# A nanobody against a DUF4440 domain-containing protein

The target was a DUF4440 domain-containing protein from Cyanophyceae: MTLTQTHSNSTQVSALQAEPLVERYFTSFNAGDFDATAALFAADGTLNPPFESPIVGNAAIARYLKAEAEGMQAYPESLEVEKLDAGCRRVVVKGRVKAIVFKVNVAWIFEINENEQIYFVRVKLLASMQELLTLRS

The starting nanobody, numbered sequentially along its chain, was: QVQLQESGGGLVQSGGSLRLSCAASRNIADMPAMGWYRQAPGNQRELVASIGAFGRIRYVDSVKGRFTISRDIAENTVYLQMNSLNPEDTAVYYCKGGFVEGDDEEEYWGKGTQVTVSS

Backbone model:
């Protein structure tokens, strides 16, 4: 497949399809298959949730997600890719997380190695929408 | 700069109840993470109850079913309702709040309020 077309920064769903590893992250996360989500990380890979200490290693990440992310849905809306040294790349995804009765704007900052494993994900809050959902409940 | 101020502590008999309040100088609707911690003499500060950035509520096992964390956006206050208190709940209780400042996550602590449970 030849990639000759130029895509703008606003490419959303099609840009996610160009990043199959990131697509699998969200598909498995949204299915609640957190063993599959954790398996996308390198053995010593790190997940850094907002306002929490980093979680290191596949087993710890799986345990964390099972305890904390059950019932959440992630909605990626935009994606930007940056090449890094040593064949690594950074993929910044912006979107929303729906959890229980609220939605939150977030950024996922993925760093992916040359072997198509996630070695780092930071989840950052962009803005809080919690008060809107809380008031409705 | 954010200020957190706890109130509602005091001396109470075993089996009694207290309600702790944490007032914030900034709109708590913009405080995605908040919690109550406690520290007894000679111990490390430990989590009691929290509301995470995605709304998940957590309690340490020793307080489950007895304590309830909540918040009231209109009153700009976070609460900890403490029922069926026992002497092992005696500690200084601290409010913690997390805010997003630009690209940074910032955490602030209150000064603490003493809770003493007599047998």
């Amino acid at each position: 497949m030849t990639l000759t077309q130029t895509h703008s920064n606003s490419t959303q769903v099609s840009a996610l399809q160009a990043e199959p590893l990131v697509e699998r992250y969200f598909t498995s996360f949204n299915a609640g298959d957190f063993d599959a989500t954790a398996a996308l990380f390198a053995a010593d890979g790190t997940l850094n949730p907002p306002f929490e200490s980093p979680i290191v290693g596949n087993a710890a990440i799986a345990r964390y997600l099972k305890a904390e992310a059950e019932g959440m849905q992630a909605y990626p809306e935009s994606l930007e890719v940056e090449k890094l040294d040593a064949g690594c790349r950074r993929v910044v995804v912006k979107g929303r997380v729906k959890a229980i009765v609220f939605k939150v704007n977030v950024a996922w900052i993925f760093e992916i190695n040359e072997n198509e494993q996630i070695y780092f994900v930071r989840v950052k809050l962009l803005a809080s929408m919690q008060e809107l959902l809380t008031l409705r409940s | 700069q954010v200020q957190l101020q706890e109130s509602g502590g005091g001396l109470v008999q075993s089996g009694g109840s207290l309600r702790l309040s944490c007032a914030a100088s900034r709109n708590i609707a913009d405080m995605p993470a908040m919690g109550w911690y406690r520290q007894a003499p000679g111990n490390q500060r430990e989590l009691v109850a929290s509301i995470g950035a995605f709304g998940r509520i957590r309690y340490v096992d020793s307080v489950k079913g007895r304590f309830t964390i909540s918040r009231d956006i209109a009153e700009n206050t976070v609460y900890l309702q403490m029922n069926s208190l026992n002497p092992e709940d005696t500690a200084v209780y601290y409010c913690k709040g997390g805010f997003v400042e630009g690209d940074d996550e910032e955490e602030y602590w209150g000064k603490g309020t003493q809770v003493t449970v007599s047998s």

Every structure and every effect on binding described here is a model's prediction, presumably a reasonable guess, but not a measurement.

## The CDR loops near target Phe51 and Leu125

The first mutant was Pro32Ala, in CDR1 of the binder, where the proline had rested against target Phe51 and Leu125. It came out ahead in the prediction and became the running best. The alanine kept the contact with Phe51 but no longer reached Leu125. Contacts alone did not explain the gain, though removing the proline ring may have let the loop settle more comfortably.

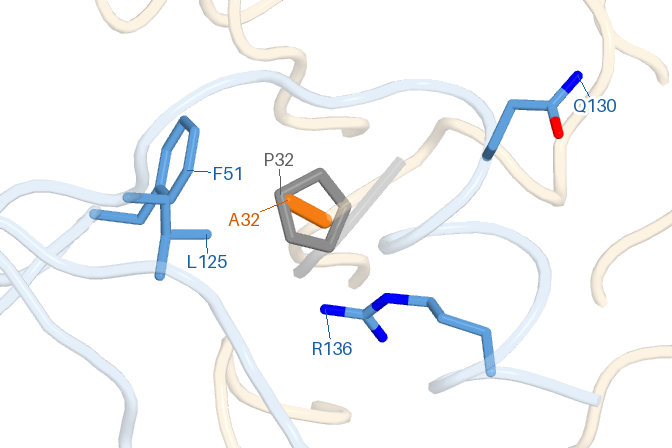
Pro32Ala near target Phe51 and Leu125, with the old side chain in gray, the new one in orange and target residues in blue. Here and below, any dashes link polar atoms that lie close in one sampled model; the text counts only contacts that most of the models share.

Asp30Ser + Gly52Asn + Phe99Gly + Asp103Glu altered all three CDRs. Asp30 had grazed target Met129, Gly52 had no stable partner, Phe99 had brushed target Phe51, and Asp103 had made a backbone hydrogen bond with target Lys124. This mutant was a far poorer predicted binder than the running best. It could not be placed reliably on the target, and no single substitution could be blamed.

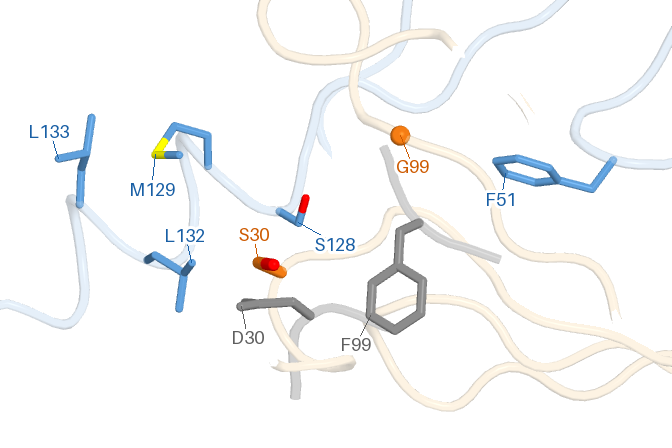
Asp30Ser and Phe99Gly, with target Phe51, Ser128 and Met129.

Ala53Ser added a hydroxyl to a CDR2 residue that lay against target Pro50 and Leu125. The substitution was predicted to be neutral and was not kept. Serine touched the same residues, so it was apparently small enough to fit while its hydroxyl brought no evident benefit.

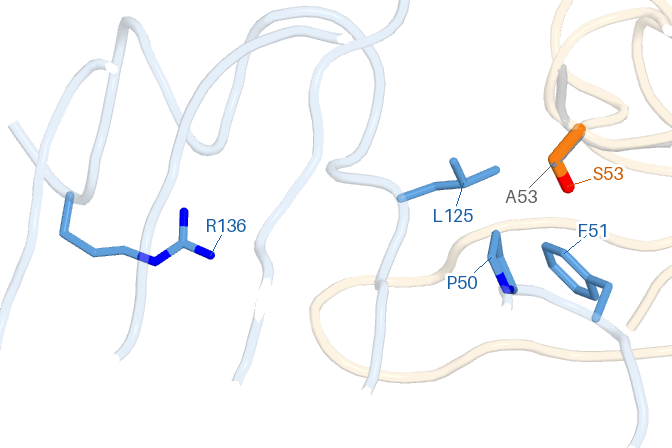
Ala53Ser, with target Pro50, Phe51 and Leu125.

## Charged residues of CDR2 and CDR3

Arg58Trp replaced a CDR2 arginine that had formed salt bridges with target Glu52 and Glu68. It underperformed in silico. The tryptophan found no lasting partner, and contacts shifted elsewhere: binder Phe54 and Val100 reached target Phe102 and Leu126, respectively, and binder Gly102 made a backbone hydrogen bond with target Ala127. Binder Glu105, however, lost its hydrogen bond to the backbone of target Phe51. The new contacts seemed not to make up for the lost polar ones.

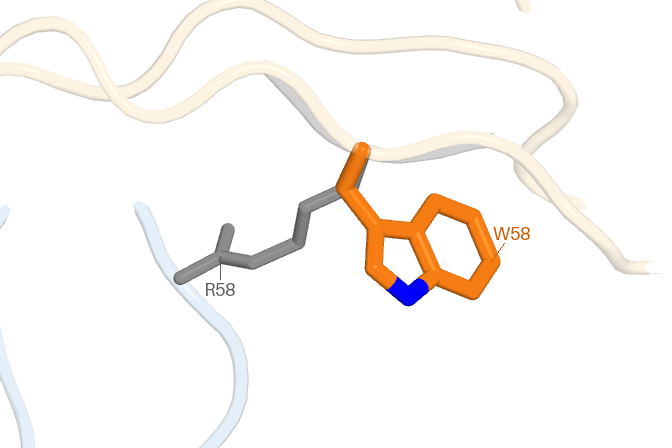
Arg58Trp, with the old binder laid onto the new pose and no target residue close enough to be drawn.

In Glu107Trp, the residue replaced was a CDR3 glutamate lying against target Phe51. The mutant outperformed the running best in silico and took its place, so later mutants carried both Pro32Ala and Glu107Trp. The tryptophan also lay against Phe51, and its broad indole ring was probably a better partner for an aromatic side chain than a carboxylate had been.

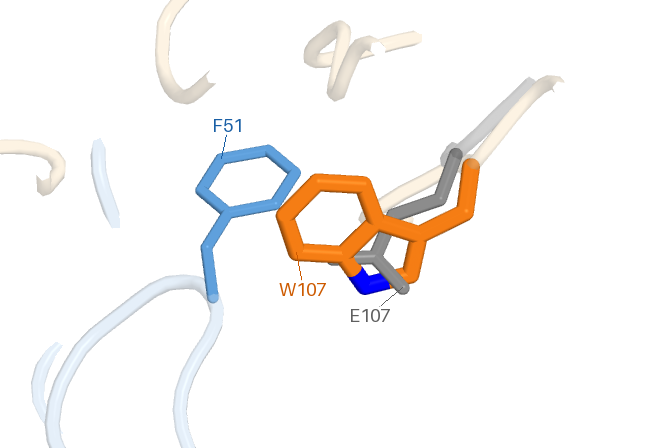
Glu107Trp beside target Phe51.

Glu105Phe put an aromatic ring in place of another CDR3 glutamate, which had touched target Pro50 and Phe51 and hydrogen-bonded to the Phe51 backbone. This was predicted to be strongly deleterious, and no dependable binding mode remained. A phenyl ring cannot replace a carboxylate as a partner for the backbone, which suggested that this position needed polar chemistry despite its nonpolar neighbours.

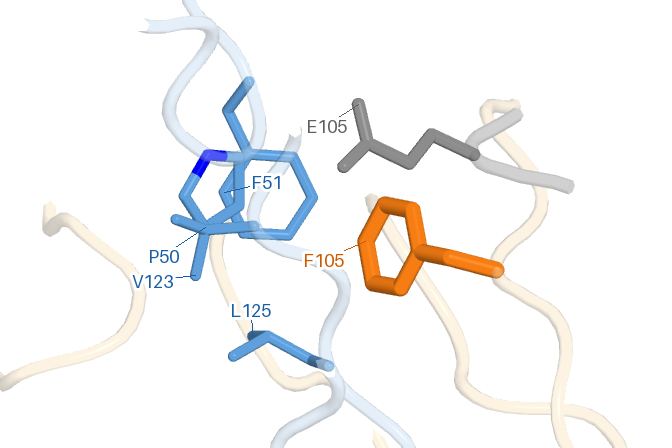
Glu105Phe, with target Pro50, Phe51, Val123 and Leu125.

Phe99Leu changed an uncharged residue of the same loop, one that had only brushed target Phe51. It came out behind in the prediction. The leucine made similarly faint contact, so the interface offered no clear explanation; the larger ring may have helped support CDR3 itself.

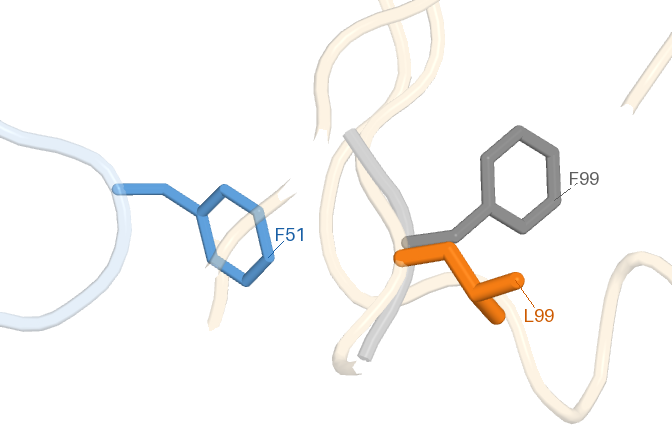
Phe99Leu near target Phe51.

## The acidic patch around target Glu68

Arg58Leu again removed the binder arginine that paired with target Glu52 and Glu68. The result was a poorer predicted binder. Like tryptophan, leucine made no persistent contact with the target. With both aromatic and aliphatic replacements falling short, the likely common cause was the loss of a long, positive side chain facing the acidic patch.

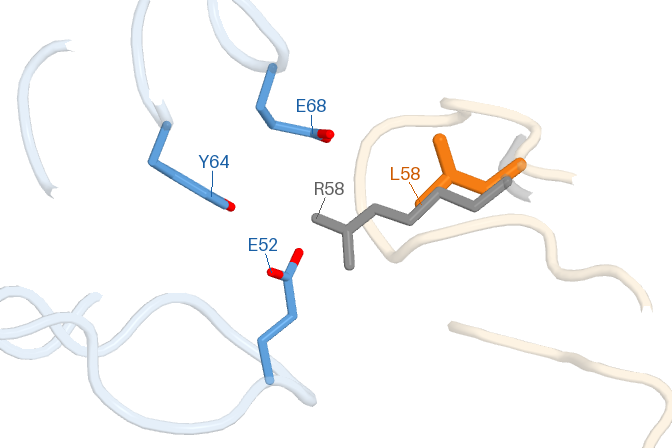
Arg58Leu, with target Glu52, Tyr64 and Glu68.

Arg56Ile targeted the neighbouring CDR2 arginine, which in the running best lay along target Glu68 and formed a salt bridge with it. The substitution was predicted to be deleterious. Isoleucine touched target Met72 instead, and this nonpolar contact was apparently a poor exchange for the interaction with the Glu68 helix.

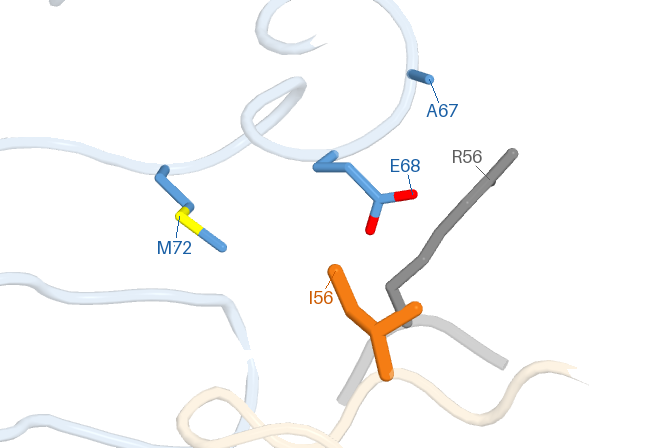
Arg56Ile, with target Ala67, Glu68 and Met72.

Arg56Lys exchanged the same partner of target Glu68 for another basic residue. It came out level in the prediction, and the arginine was retained. Lysine lacked the salt bridge but still lay along Glu68 and hydrogen-bonded to the backbone of target Ala67. A long, positive hydrogen-bond donor thus seemed to matter more than one particular ion pair.

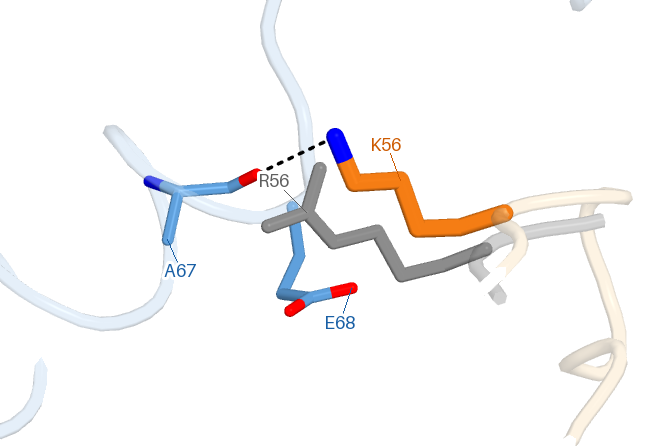
Arg56Lys, with target Ala67 and Glu68.

## Around the ring of target Phe51

Phe99Trp enlarged the binder ring that skimmed target Phe51. In silico it performed about as well as the running best, which stayed unchanged. Tryptophan made no closer contact with the target, but unlike leucine it preserved a large, flat aromatic side chain, plausibly the feature that counted.

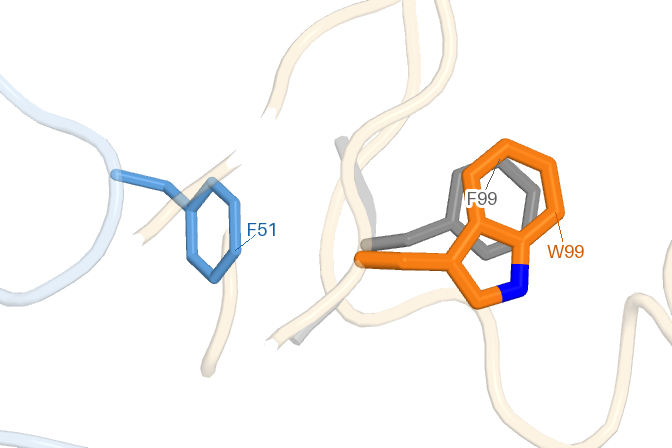
Phe99Trp near target Phe51.

Phe99Asn placed a small polar amide at the same position on the fringe of target Phe51. It fell far behind in the prediction, although the faint contact persisted. The order of tryptophan and phenylalanine, then leucine, then asparagine suggested a need for aromatic, hydrophobic bulk, perhaps to hold the binder's own loop in shape.

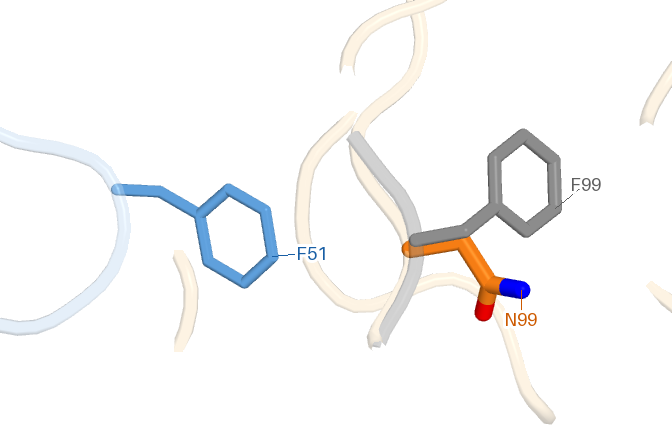
Phe99Asn near target Phe51.

Ala33Gly removed the CDR1 methyl group that pressed against target Phe51. The mutant was a much poorer predicted binder. Glycine scarcely reached the ring, so the substitution probably left a gap in the packing and may also have made the backbone more flexible.

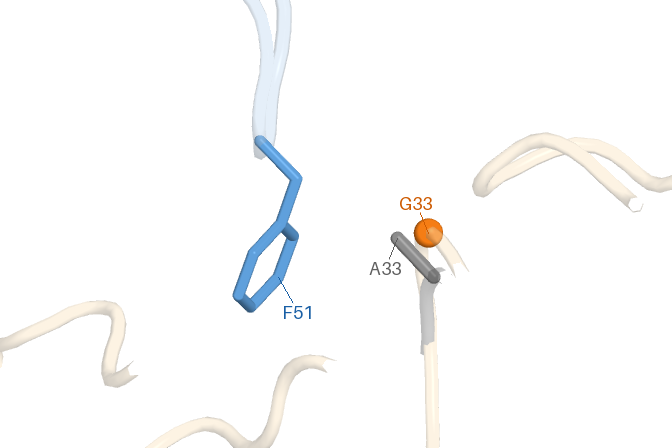
Ala33Gly beside target Phe51.

## Across the three CDRs

Ala33Gln + Arg56Asn + Glu105Arg + Glu106Ile changed several contacts together. Ala33 had pressed on target Phe51, Arg56 had paired with target Glu68, Glu105 had touched target Pro50 and Phe51 and bonded to the latter's backbone, and Glu106 had grazed Phe51. The combination underperformed badly in silico, yielding no trustworthy complex. Reversing the charge at binder position 105 was one plausible cause, but the effects could not be separated.

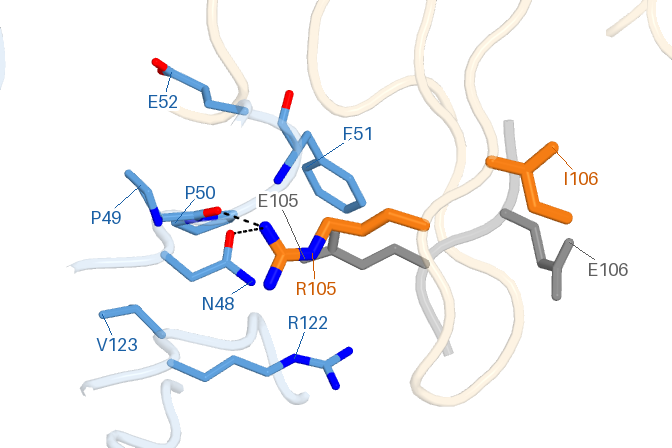
Glu105Arg and Glu106Ile, with target Pro50, Phe51, Glu52 and Arg122.

In Ala32Val + Arg56Ser + Arg58Lys + Asp103Ile, the alanine had touched target Phe51, both arginines had paired with target Glu68, and Arg58 had also paired with target Glu52. Asp103 had held target Lys124 through a backbone hydrogen bond and a salt bridge. The set was predicted to be highly deleterious, and the binder's placement became uncertain. Disturbing several charge pairs at once may have been responsible, though none of these substitutions was tested alone.

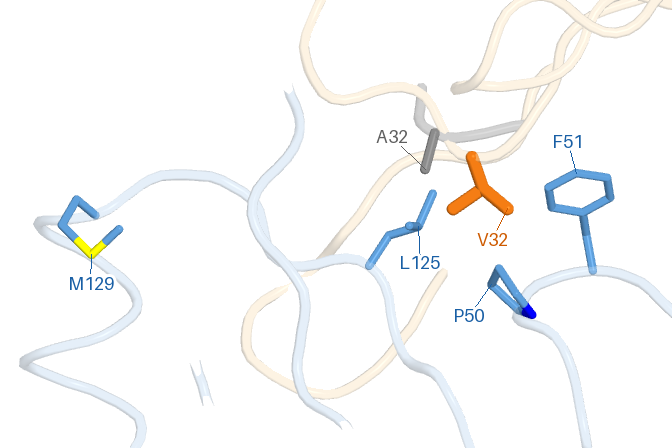
Ala32Val, with target Pro50, Phe51, Leu125 and Met129.

Glu105Ile offered a branched aliphatic side chain where the glutamate had met target Pro50 and bonded to the backbone of target Phe51. It came out far behind in the prediction, without a reliable docking arrangement. Isoleucine and phenylalanine differ in shape, but neither side chain can accept a hydrogen bond, which strengthened the inference that this bond anchored CDR3.

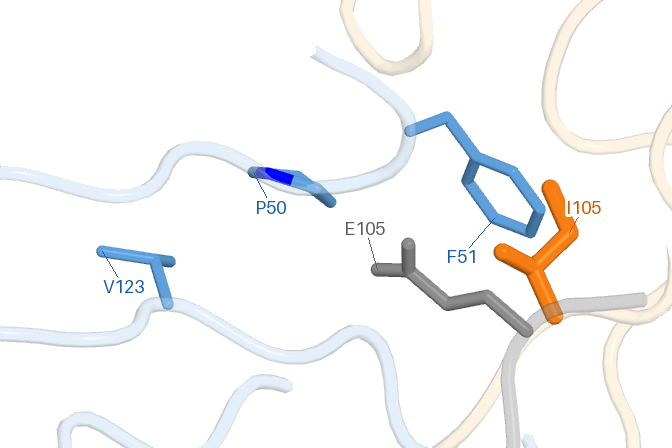
Glu105Ile, laid onto the earlier design's pose, with target Pro50, Phe51 and Val123.

Asn27Gly removed a CDR1 side chain that had no regular contact with the target. The change was predicted to be neutral and was not carried forward. Glycine likewise stayed clear of the target, as might be expected of a position outside the binding surface.

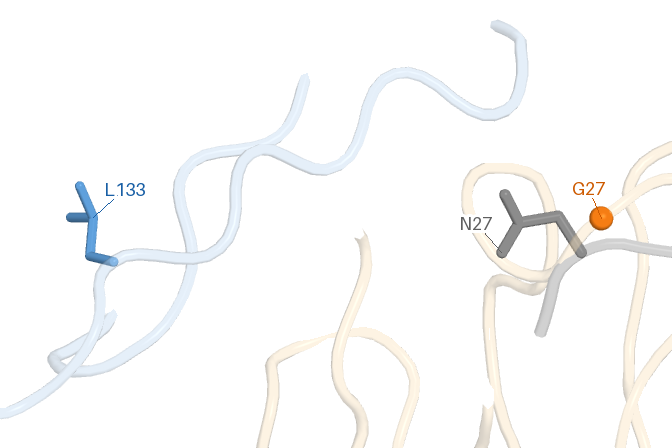
Asn27Gly, with target Leu133.

Ala33Pro + Met34Ala + Ala53Ser + Glu106Leu again spanned all three loops. Ala33 had pressed on target Phe51, Met34 had no stable target contact, Ala53 had lain against target Pro50 and Leu125, and Glu106 had grazed Phe51. The mutant was a better predicted binder and became the running best. Each new residue kept much the same contacts as its predecessor, while binder Ala32 lost touch with Phe51 and binder Arg58 lost its salt bridge to target Glu52. These changes did not explain the gain. Proline may have stiffened CDR1 while preserving the nonpolar contact that glycine had weakened, but no substitution could be credited individually, and Ala53Ser alone had been neutral earlier.

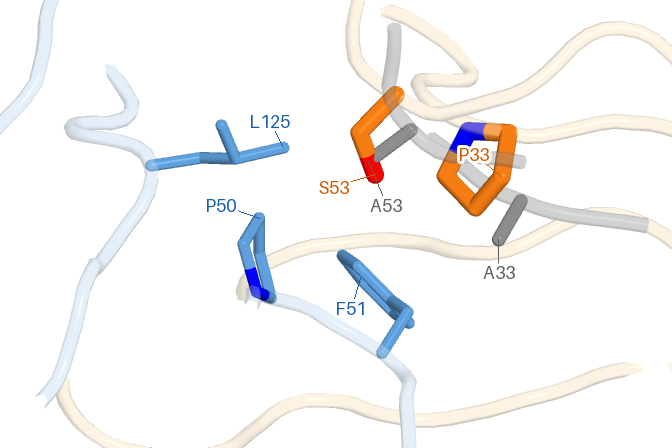
Ala53Ser and Ala33Pro, with target Pro50, Phe51 and Leu125.

## The interface as a whole

The best design overall carried Pro32Ala + Ala33Pro + Met34Ala + Ala53Ser + Glu106Leu + Glu107Trp. It came out far ahead of the starting nanobody in the prediction, with a confidently modelled interface.

Its sequence was: QVQLQESGGGLVQSGGSLRLSCAASRNIADMAPAGWYRQAPGNQRELVASIGSFGRIRYVDSVKGRFTISRDIAENTVYLQMNSLNPEDTAVYYCKGGFVEGDDELWYWGKGTQVTVSS

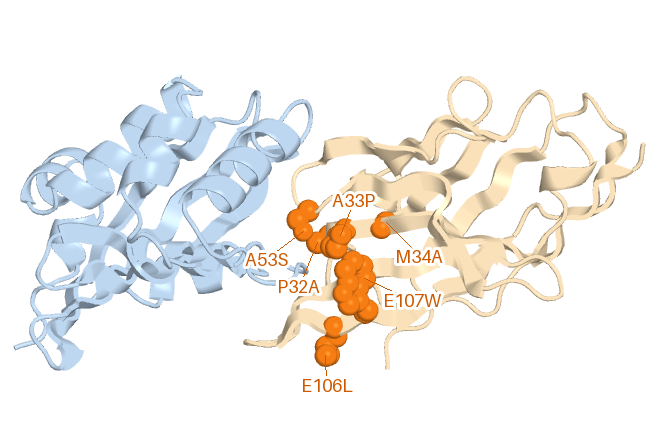
The whole final complex, with the target in pale blue, the binder in pale orange and the side chains that differ from the start as orange spheres.

The predictions favored a binder that surrounded target Phe51 with nonpolar side chains: alanine or, in the combination tested, proline at position 33, valine at 100 and tryptophan at 107. Binder position 99 preferred a large aromatic despite its slight contact, alanine outperformed proline at 32, and either alanine or serine fitted at 53 against target Pro50 and Leu125. Binder Phe54 lay against target Pro50, Met72, Val97, Val104, Val106 and Leu125, and framework Arg71 touched target Phe102, although neither binder residue was varied.

Around this nonpolar centre, the predictions favored specific polar partners: Glu105 for the backbone of target Phe51, and Arg58 with arginine or lysine at 56 for the helix bearing target Glu68. Binder Asp103 paired with target Lys124, but was never changed on its own. The choices to avoid, by these predictions, were hydrophobic replacements at binder positions 56, 58 and 105, glycine at 33, and smaller, non-aromatic residues at 99.